The target is an HTH MarR-type domain-containing protein from an unclassified Novosphingobium: MLEYAPYLFRSIANRLGQADSSYLAQNFGVGLNEWSCIALLALEPNIPATRICDVSGFDKGVISRSINSLETKGLVRGALAPNRSRLRLINLTPDGWRLYHETRAYAREREERLLAGLSKAERVNLTRMLNVVHANMRKSEGS

The starting design is a 65-residue minibinder: MRVDDPGAQIVFRRAFRAADEIPGPESDAAFRAFRIFLEEAERTGDVEAAARRFFRELRRLRRRQ

A model of the two together, with the target as the first chain:
Amino acid sequence: MLEYAPYLFRSIANRLGQADSSYLAQNFGVGLNEWSCIALLALEPNIPATRICDVSGFDKGVISRSINSLETKGLVRGALAPNRSRLRLINLTPDGWRLYHETRAYAREREERLLAGLSKAERVNLTRMLNVVHANMRKSEGS
Amino acid sequence: MRVDDPGAQIVFRRAFRAADEIPGPESDAAFRAFRIFLEEAERTGDVEAAARRFFRELRRLRRRQ
């Protein structure tokens, strides 16, 4: 039915976000945007908020509020970069790493449900194609 | 180094990935070791020493057949 890929991406993302938000709030006291920041920092630590915006696709205000909330909860910490007096680099605290670990089983189960019916080879190829599309979006945004 | 040092984050990520790679029933033991690593790093302020103990434990888990 749907042959327009951008619409499919939006529909899938909205549905995943609704389910994930309820689970994360009830079990871990964090929102989806907050968890997205935690997950990215686990994969790519010691980065500024602008990098988080670039990868996540969320605007600067959403990311700024999420980081401030996570700092209040003791899950992330920002510090000024050496030799760059206004560049803040964001990292998980040990409590942030514990939360990321505790969400691991849910994240793996969610991925399995989403990708059910795809072979291992198809899943690898899907991820490759999605990264190409993701890179194209970033080029069209001017970098 | 201390837990709030930016360099510690590289160590935390490496430790998490190493635990995550341990398959099957050993996965629980690997992540218990990861929790102990985090606790010791916080308590002692010595991330490298805690990491050495953690990776030593992971090597033992891999050798237990």

The site on the target centers on a helix carrying P94, D95, W97, R98, Y100, H101, R104 and R108. Beside it lie A42 and L43 from another helix, the loop E44, P45 and N46, and the strand residues R77, N91 and L92. The binder meets this surface with its first two helices and the loop leading into them. Every structure and binding effect described here is computed, not measured. Each trial changes the working design, meaning the best one so far.

The first trial, F31Y, leaves predicted binding unchanged. In the binder's second helix, F31 rests against the target's H101 and R104. Tyrosine keeps the H101 contact and loses R104, and its hydroxyl makes no hydrogen bond to the target. Small gains elsewhere, including binder F34 reaching H101, may offset the loss. F31 stays.

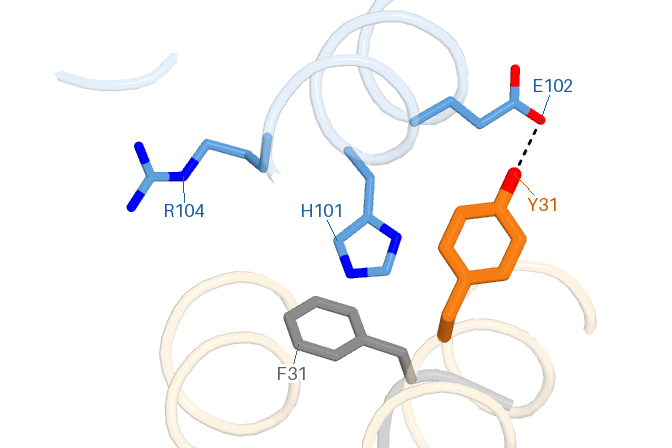
F31Y near H101, E102 and R104, with the old side chain in gray, the new one in orange and target residues in blue. Here and below, any dashes link polar atoms that lie close in one sampled model; a bond that most other predictions lack is treated as absent in the text.

With E42W, predicted affinity decreases. Binder E42, further along the second helix, touches the target's P94 and forms a salt bridge with R98, though it also sits near the like-charged D95. Tryptophan replaces that charge with a bulky ring. The variant cannot be placed on the target reliably, so its contacts are unknown, and the swap is dropped.

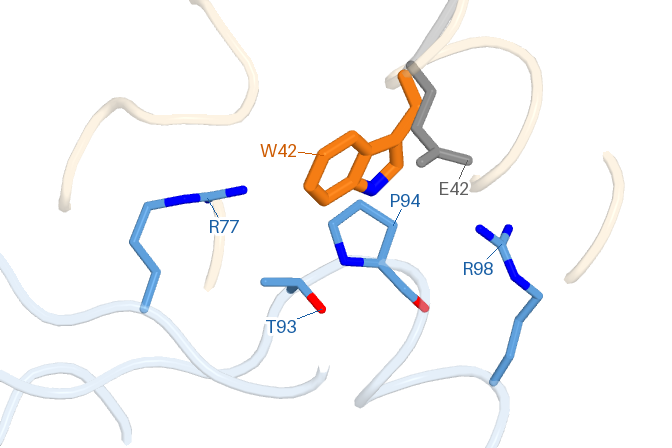
E42W laid onto the earlier design's pose, with target R77, T93, P94 and R98.

R13E reduces predicted binding. From the binder's first helix, R13 lies against the target's L43, P45 and W97 and hydrogen-bonds to the L43 backbone. Glutamate is shorter, oppositely charged and unable to donate a hydrogen bond to a backbone carbonyl. That is a plausible cause, although the variant's binding geometry is too uncertain to check it. R13 is retained.

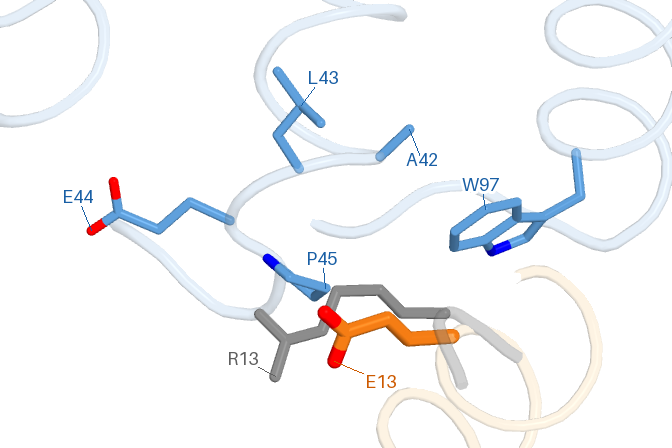
R13E beside target A42, L43, E44, P45 and W97.

F16T makes no real difference to predicted affinity. Binder F16, in the first helix, spreads its ring across the target's W97, Y100, H101 and R104, whereas the small threonine reaches only Y100. The binder's F31 and F34 also shift their contacts. Nothing here explains why giving up so much packing costs so little, and the working design keeps F16.

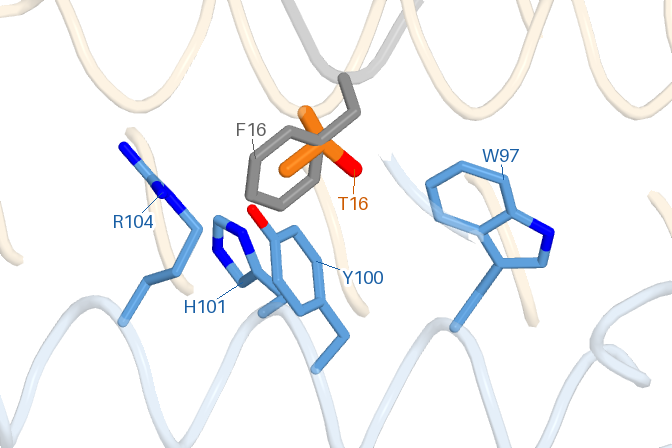
F16T with target W97, Y100, H101 and R104.

Predicted binding is also unchanged by D4Y. In the binder's opening loop, D4 touches the target's R77. Tyrosine keeps that contact and adds T93, but extra surface at this edge of the site seems to be worth little. The swap is not adopted.

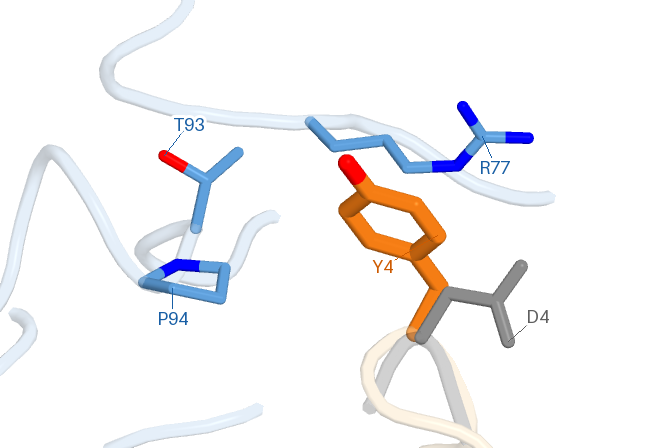
D4Y near target R77, T93 and P94.

After R35Y, predicted affinity stays about level. R35, in the binder's second helix, leans on the target's H101 and forms a salt bridge with E102. Tyrosine gives up the bridge, hydrogen-bonds to H101 and touches R98. A few contacts elsewhere lapse, including a hydrogen bond from binder Q9 to target W97. The exchange looks roughly even, and R35 remains.

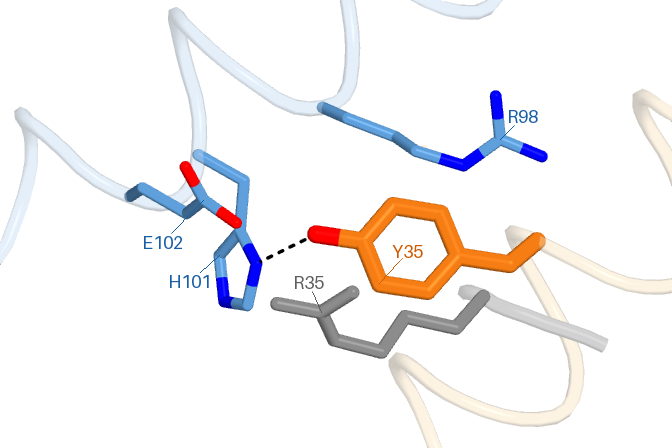
R35Y alongside target R98, H101 and E102.

F16M leaves predicted binding where it was. The flexible, hydrophobic methionine covers most of what the binder's phenylalanine did, keeping the target's W97, Y100 and R104. It loses H101, which binder F34 picks up. Together with the threonine result, this suggests that position 16 does not need an aromatic ring. With nothing gained, F16 stays.

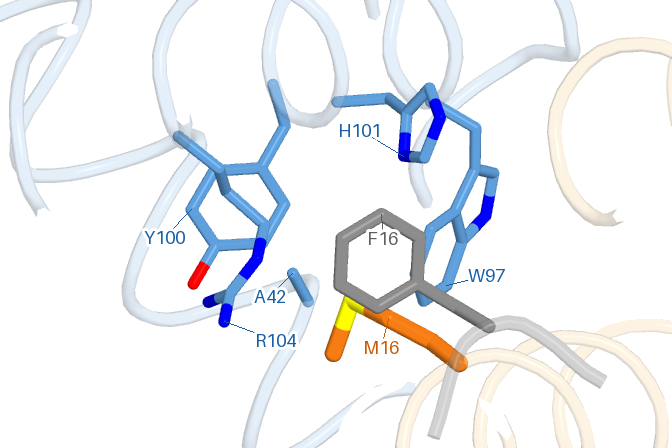
F16M among target A42, W97, Y100, H101 and R104.

Predicted affinity increases with F31H+R35E. Like the phenylalanine before it, binder H31 sits against the target's H101 and R104, but its ring nitrogens now let it hydrogen-bond to both. Binder E35 keeps the contact with H101 and gives up arginine's salt bridge to E102, while binder F34 moves from W97 to H101.

The new hydrogen bonds are an appealing explanation, and less positive charge near an arginine-rich target helix could help too. Since the swaps arrive together, neither can take the credit alone. Both enter the working design.

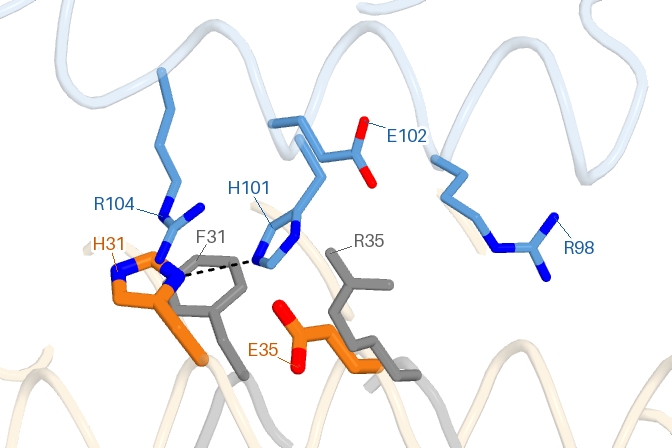
F31H+R35E with target R98, H101, E102 and R104.

E42M lowers predicted affinity. Methionine still touches the target's P94 and removes the like-charge pairing with D95, but it cannot form a salt bridge with R98. Binder E39 takes up a bridge to that arginine without rescuing the result. Both uncharged replacements at position 42 fare worse, which suggests that the glutamate's attraction to R98 outweighs any repulsion from D95. E42 is kept.

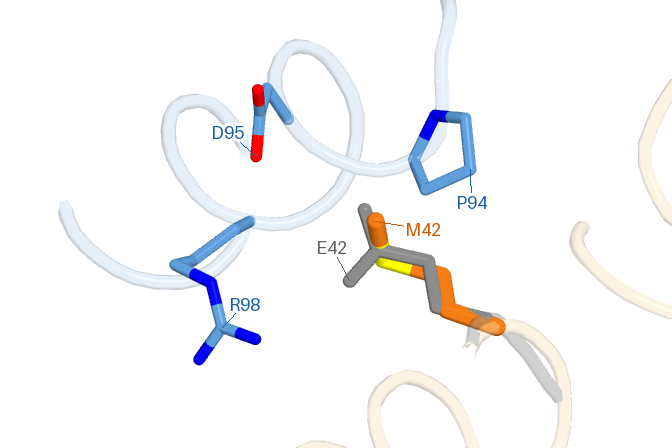
E42M next to target P94, D95 and R98.

Q9N improves predicted binding. Q9, in the binder's first helix, fits against the target's P45 and N91 and hydrogen-bonds to both the L92 backbone and W97. Asparagine offers the same amide on a side chain one carbon shorter. It preserves all of these interactions and also nestles against W97, while binder D4 touches R77 and binder R13 touches L43. The shorter reach may allow a snugger fit, and N9 is carried forward.

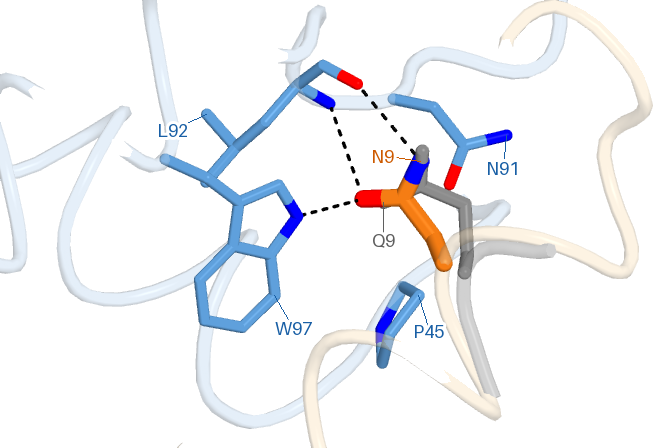
Q9N amid target P45, N91, L92 and W97.

With N9V, predicted affinity decreases sharply. Valine is close to asparagine in size and still touches the target's P45 and N91, but it has no polar group. The hydrogen bonds to L92 and W97 disappear, as does the packing against W97, and a new contact between binder F12 and target P94 does not compensate. Filling this space is apparently not enough, so N9 stays.

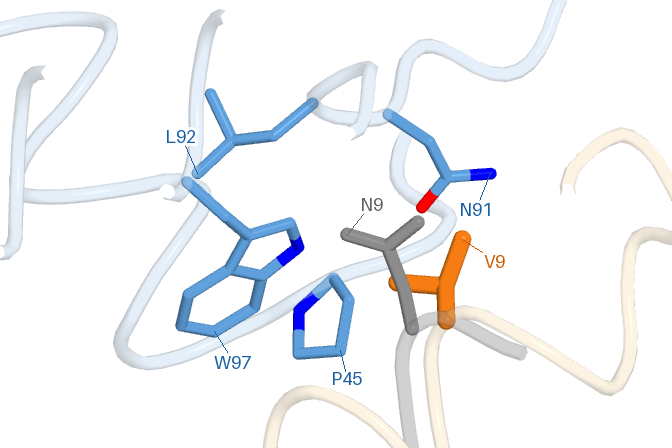
N9V with target P45, N91, L92 and W97.

Predicted binding is reduced by H31Y. Tyrosine rests against the target's H101 and R104 as the binder's histidine does, but hydrogen-bonds to neither. Because E35 is present on both sides of this comparison, the loss traces to position 31. Tyrosine and phenylalanine performed alike earlier, so histidine's hydrogen bonds probably contributed to the gain from F31H+R35E. The working design keeps H31.

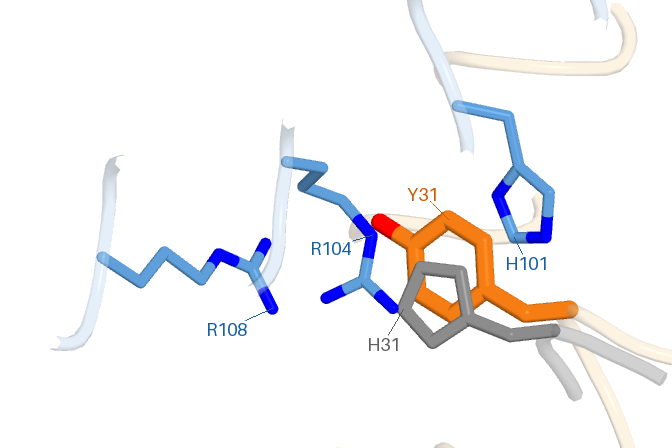
H31Y near target H101, R104 and R108.

N9F brings a large drop in predicted affinity. The ring touches the target's P45, N46 and N91, yet cannot make the amide's hydrogen bonds to L92 and W97. Binder R13 also loses its hold on L43, hydrogen bond included, perhaps because the larger side chain disturbs how the first helix sits. The swap is discarded.

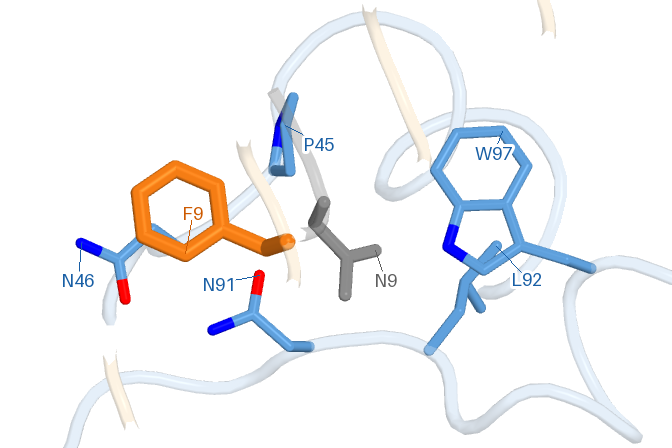
N9F beside target P45, N46, N91, L92 and W97.

P6H increases predicted affinity. Near the start of the binder's first helix, P6 only grazes the target's N46 and N91. Histidine reaches N46, lies against it and forms a hydrogen bond that proline's side chain cannot offer.

The neighborhood shifts as well. Binder D5 gains a salt bridge with R77 and a contact with N91, and binder F12 meets P94, while binder V3 and D4 let go of P94 and R77. The benefit may come from both the direct bond and this rearrangement. H6 joins the working design.

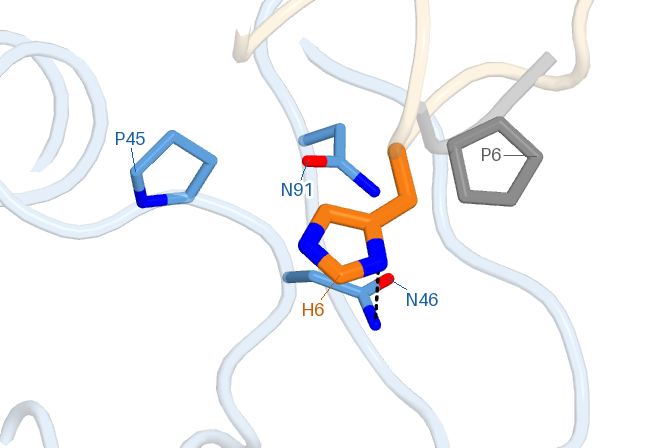
P6H with target P45, N46 and N91.

Predicted binding is greatly reduced by N9S. Serine is polar and hydrogen-bonds to the target's N91, but it no longer reaches P45, L92 or W97. Binder D5 loses R77 and N91, and binder R13 loses its packing against L43, despite some added contacts from binder V3 and H6. Polarity alone seems insufficient at position 9: the successful side chains both have an amide that can link the L92 backbone and W97. N9 is retained.

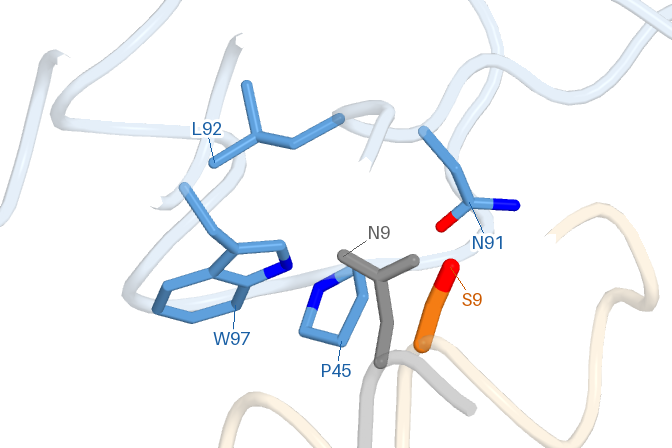
N9S among target P45, N91, L92 and W97.

D20W decreases predicted affinity. In the working design, D20 of the binder's first helix forms a salt bridge with the target's R108. Tryptophan lies against R104 and R108 instead. Aromatic rings can pair well with arginine, but here the opposite charge appears to be worth more, and D20 stays.

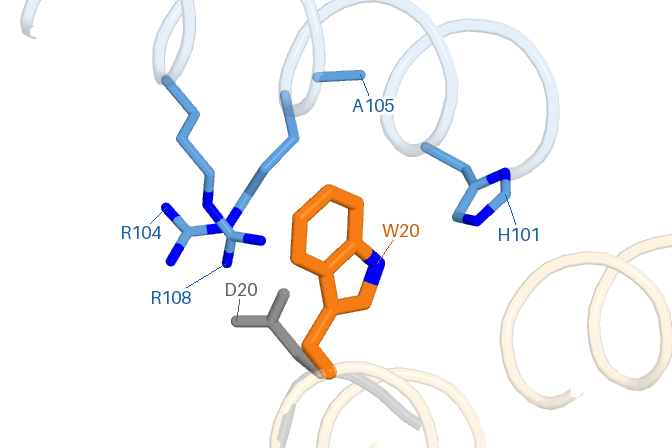
D20W near target H101, R104, A105 and R108.

With L38I, predicted binding is essentially unchanged. L38, in the binder's second helix, sits against the target's W97 and R98. Isoleucine keeps both and adds P94. Either hydrophobic shape seems to serve, so L38 remains.

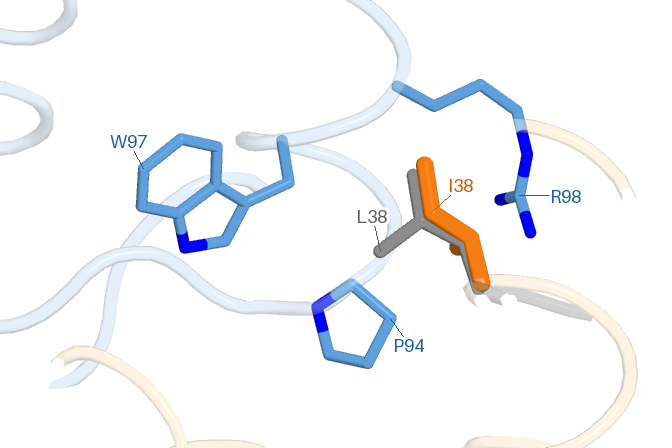
L38I with target P94, W97 and R98.

Predicted affinity falls steeply with D5N+F34L. At the start of the binder's first helix, the neutral N5 loses aspartate's salt bridge to the target's R77 and only brushes N91, although binder D4 takes over a bridge to R77. In the second helix, L34 touches H101 just as F34 did.

Further away, binder R13 loses its packing against L43 and W97, and binder D20 loses its bridge to R108. These scattered losses suggest that the binder sits differently, but the effect cannot be assigned to either swap. Neither is kept.

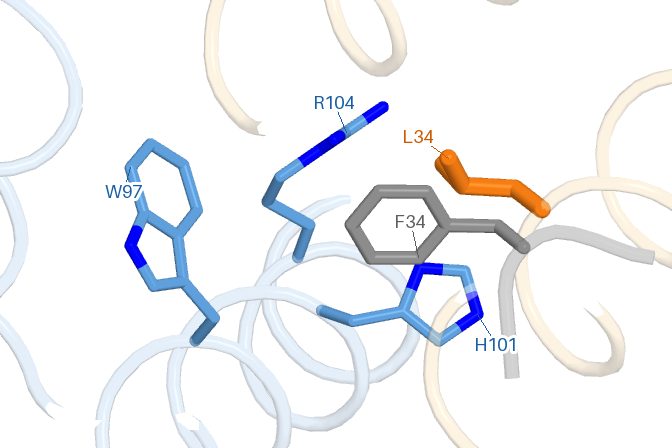
F34L, one of the swaps in D5N+F34L, with target W97, H101 and R104.

The best design overall carries P6H+Q9N+F31H+R35E. Its predicted binding is greatly improved over the start, and its interface is modelled with confidence: MRVDDHGANIVFRRAFRAADEIPGPESDAAHRAFEIFLEEAERTGDVEAAARRFFRELRRLRRRQ

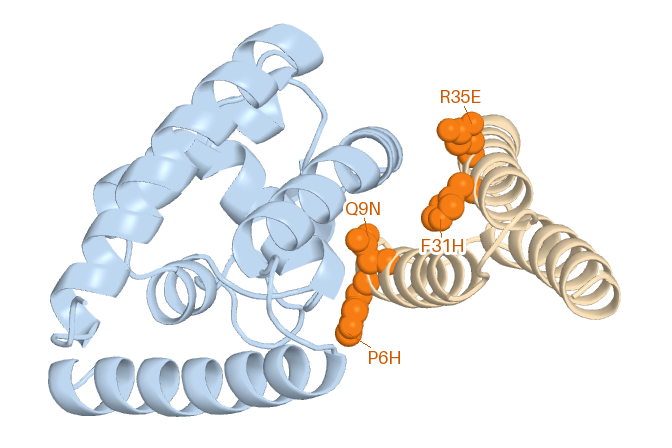
The whole final complex, with the target in pale blue, the binder in pale orange and the side chains that differ from the start as orange spheres.

For this target, the predictions favor well-placed polar groups around a hydrophobic center. Binder position 9 is the clearest case: it wants an amide, preferably asparagine, bonding to the target's L92 backbone and W97. Histidine is favored at binder position 6, facing N46, and at 31, facing H101 and R104. Binder R13 is worth keeping against L43, P45 and W97. Acidic side chains suit binder positions 20 and 42, opposite R108 and R98, and possibly position 5, opposite R77. The support for D5, F34 and E35 comes only from paired swaps.

Binder F12, F16 and L38 cover the target's W97, with some freedom of side chain at 16 and 38. The predictions argue against valine, phenylalanine or serine at position 9, against reversing the charge at 13, and against trading the hydrogen bonds at 31 or the salt bridges at 20 and 42 for hydrophobic bulk.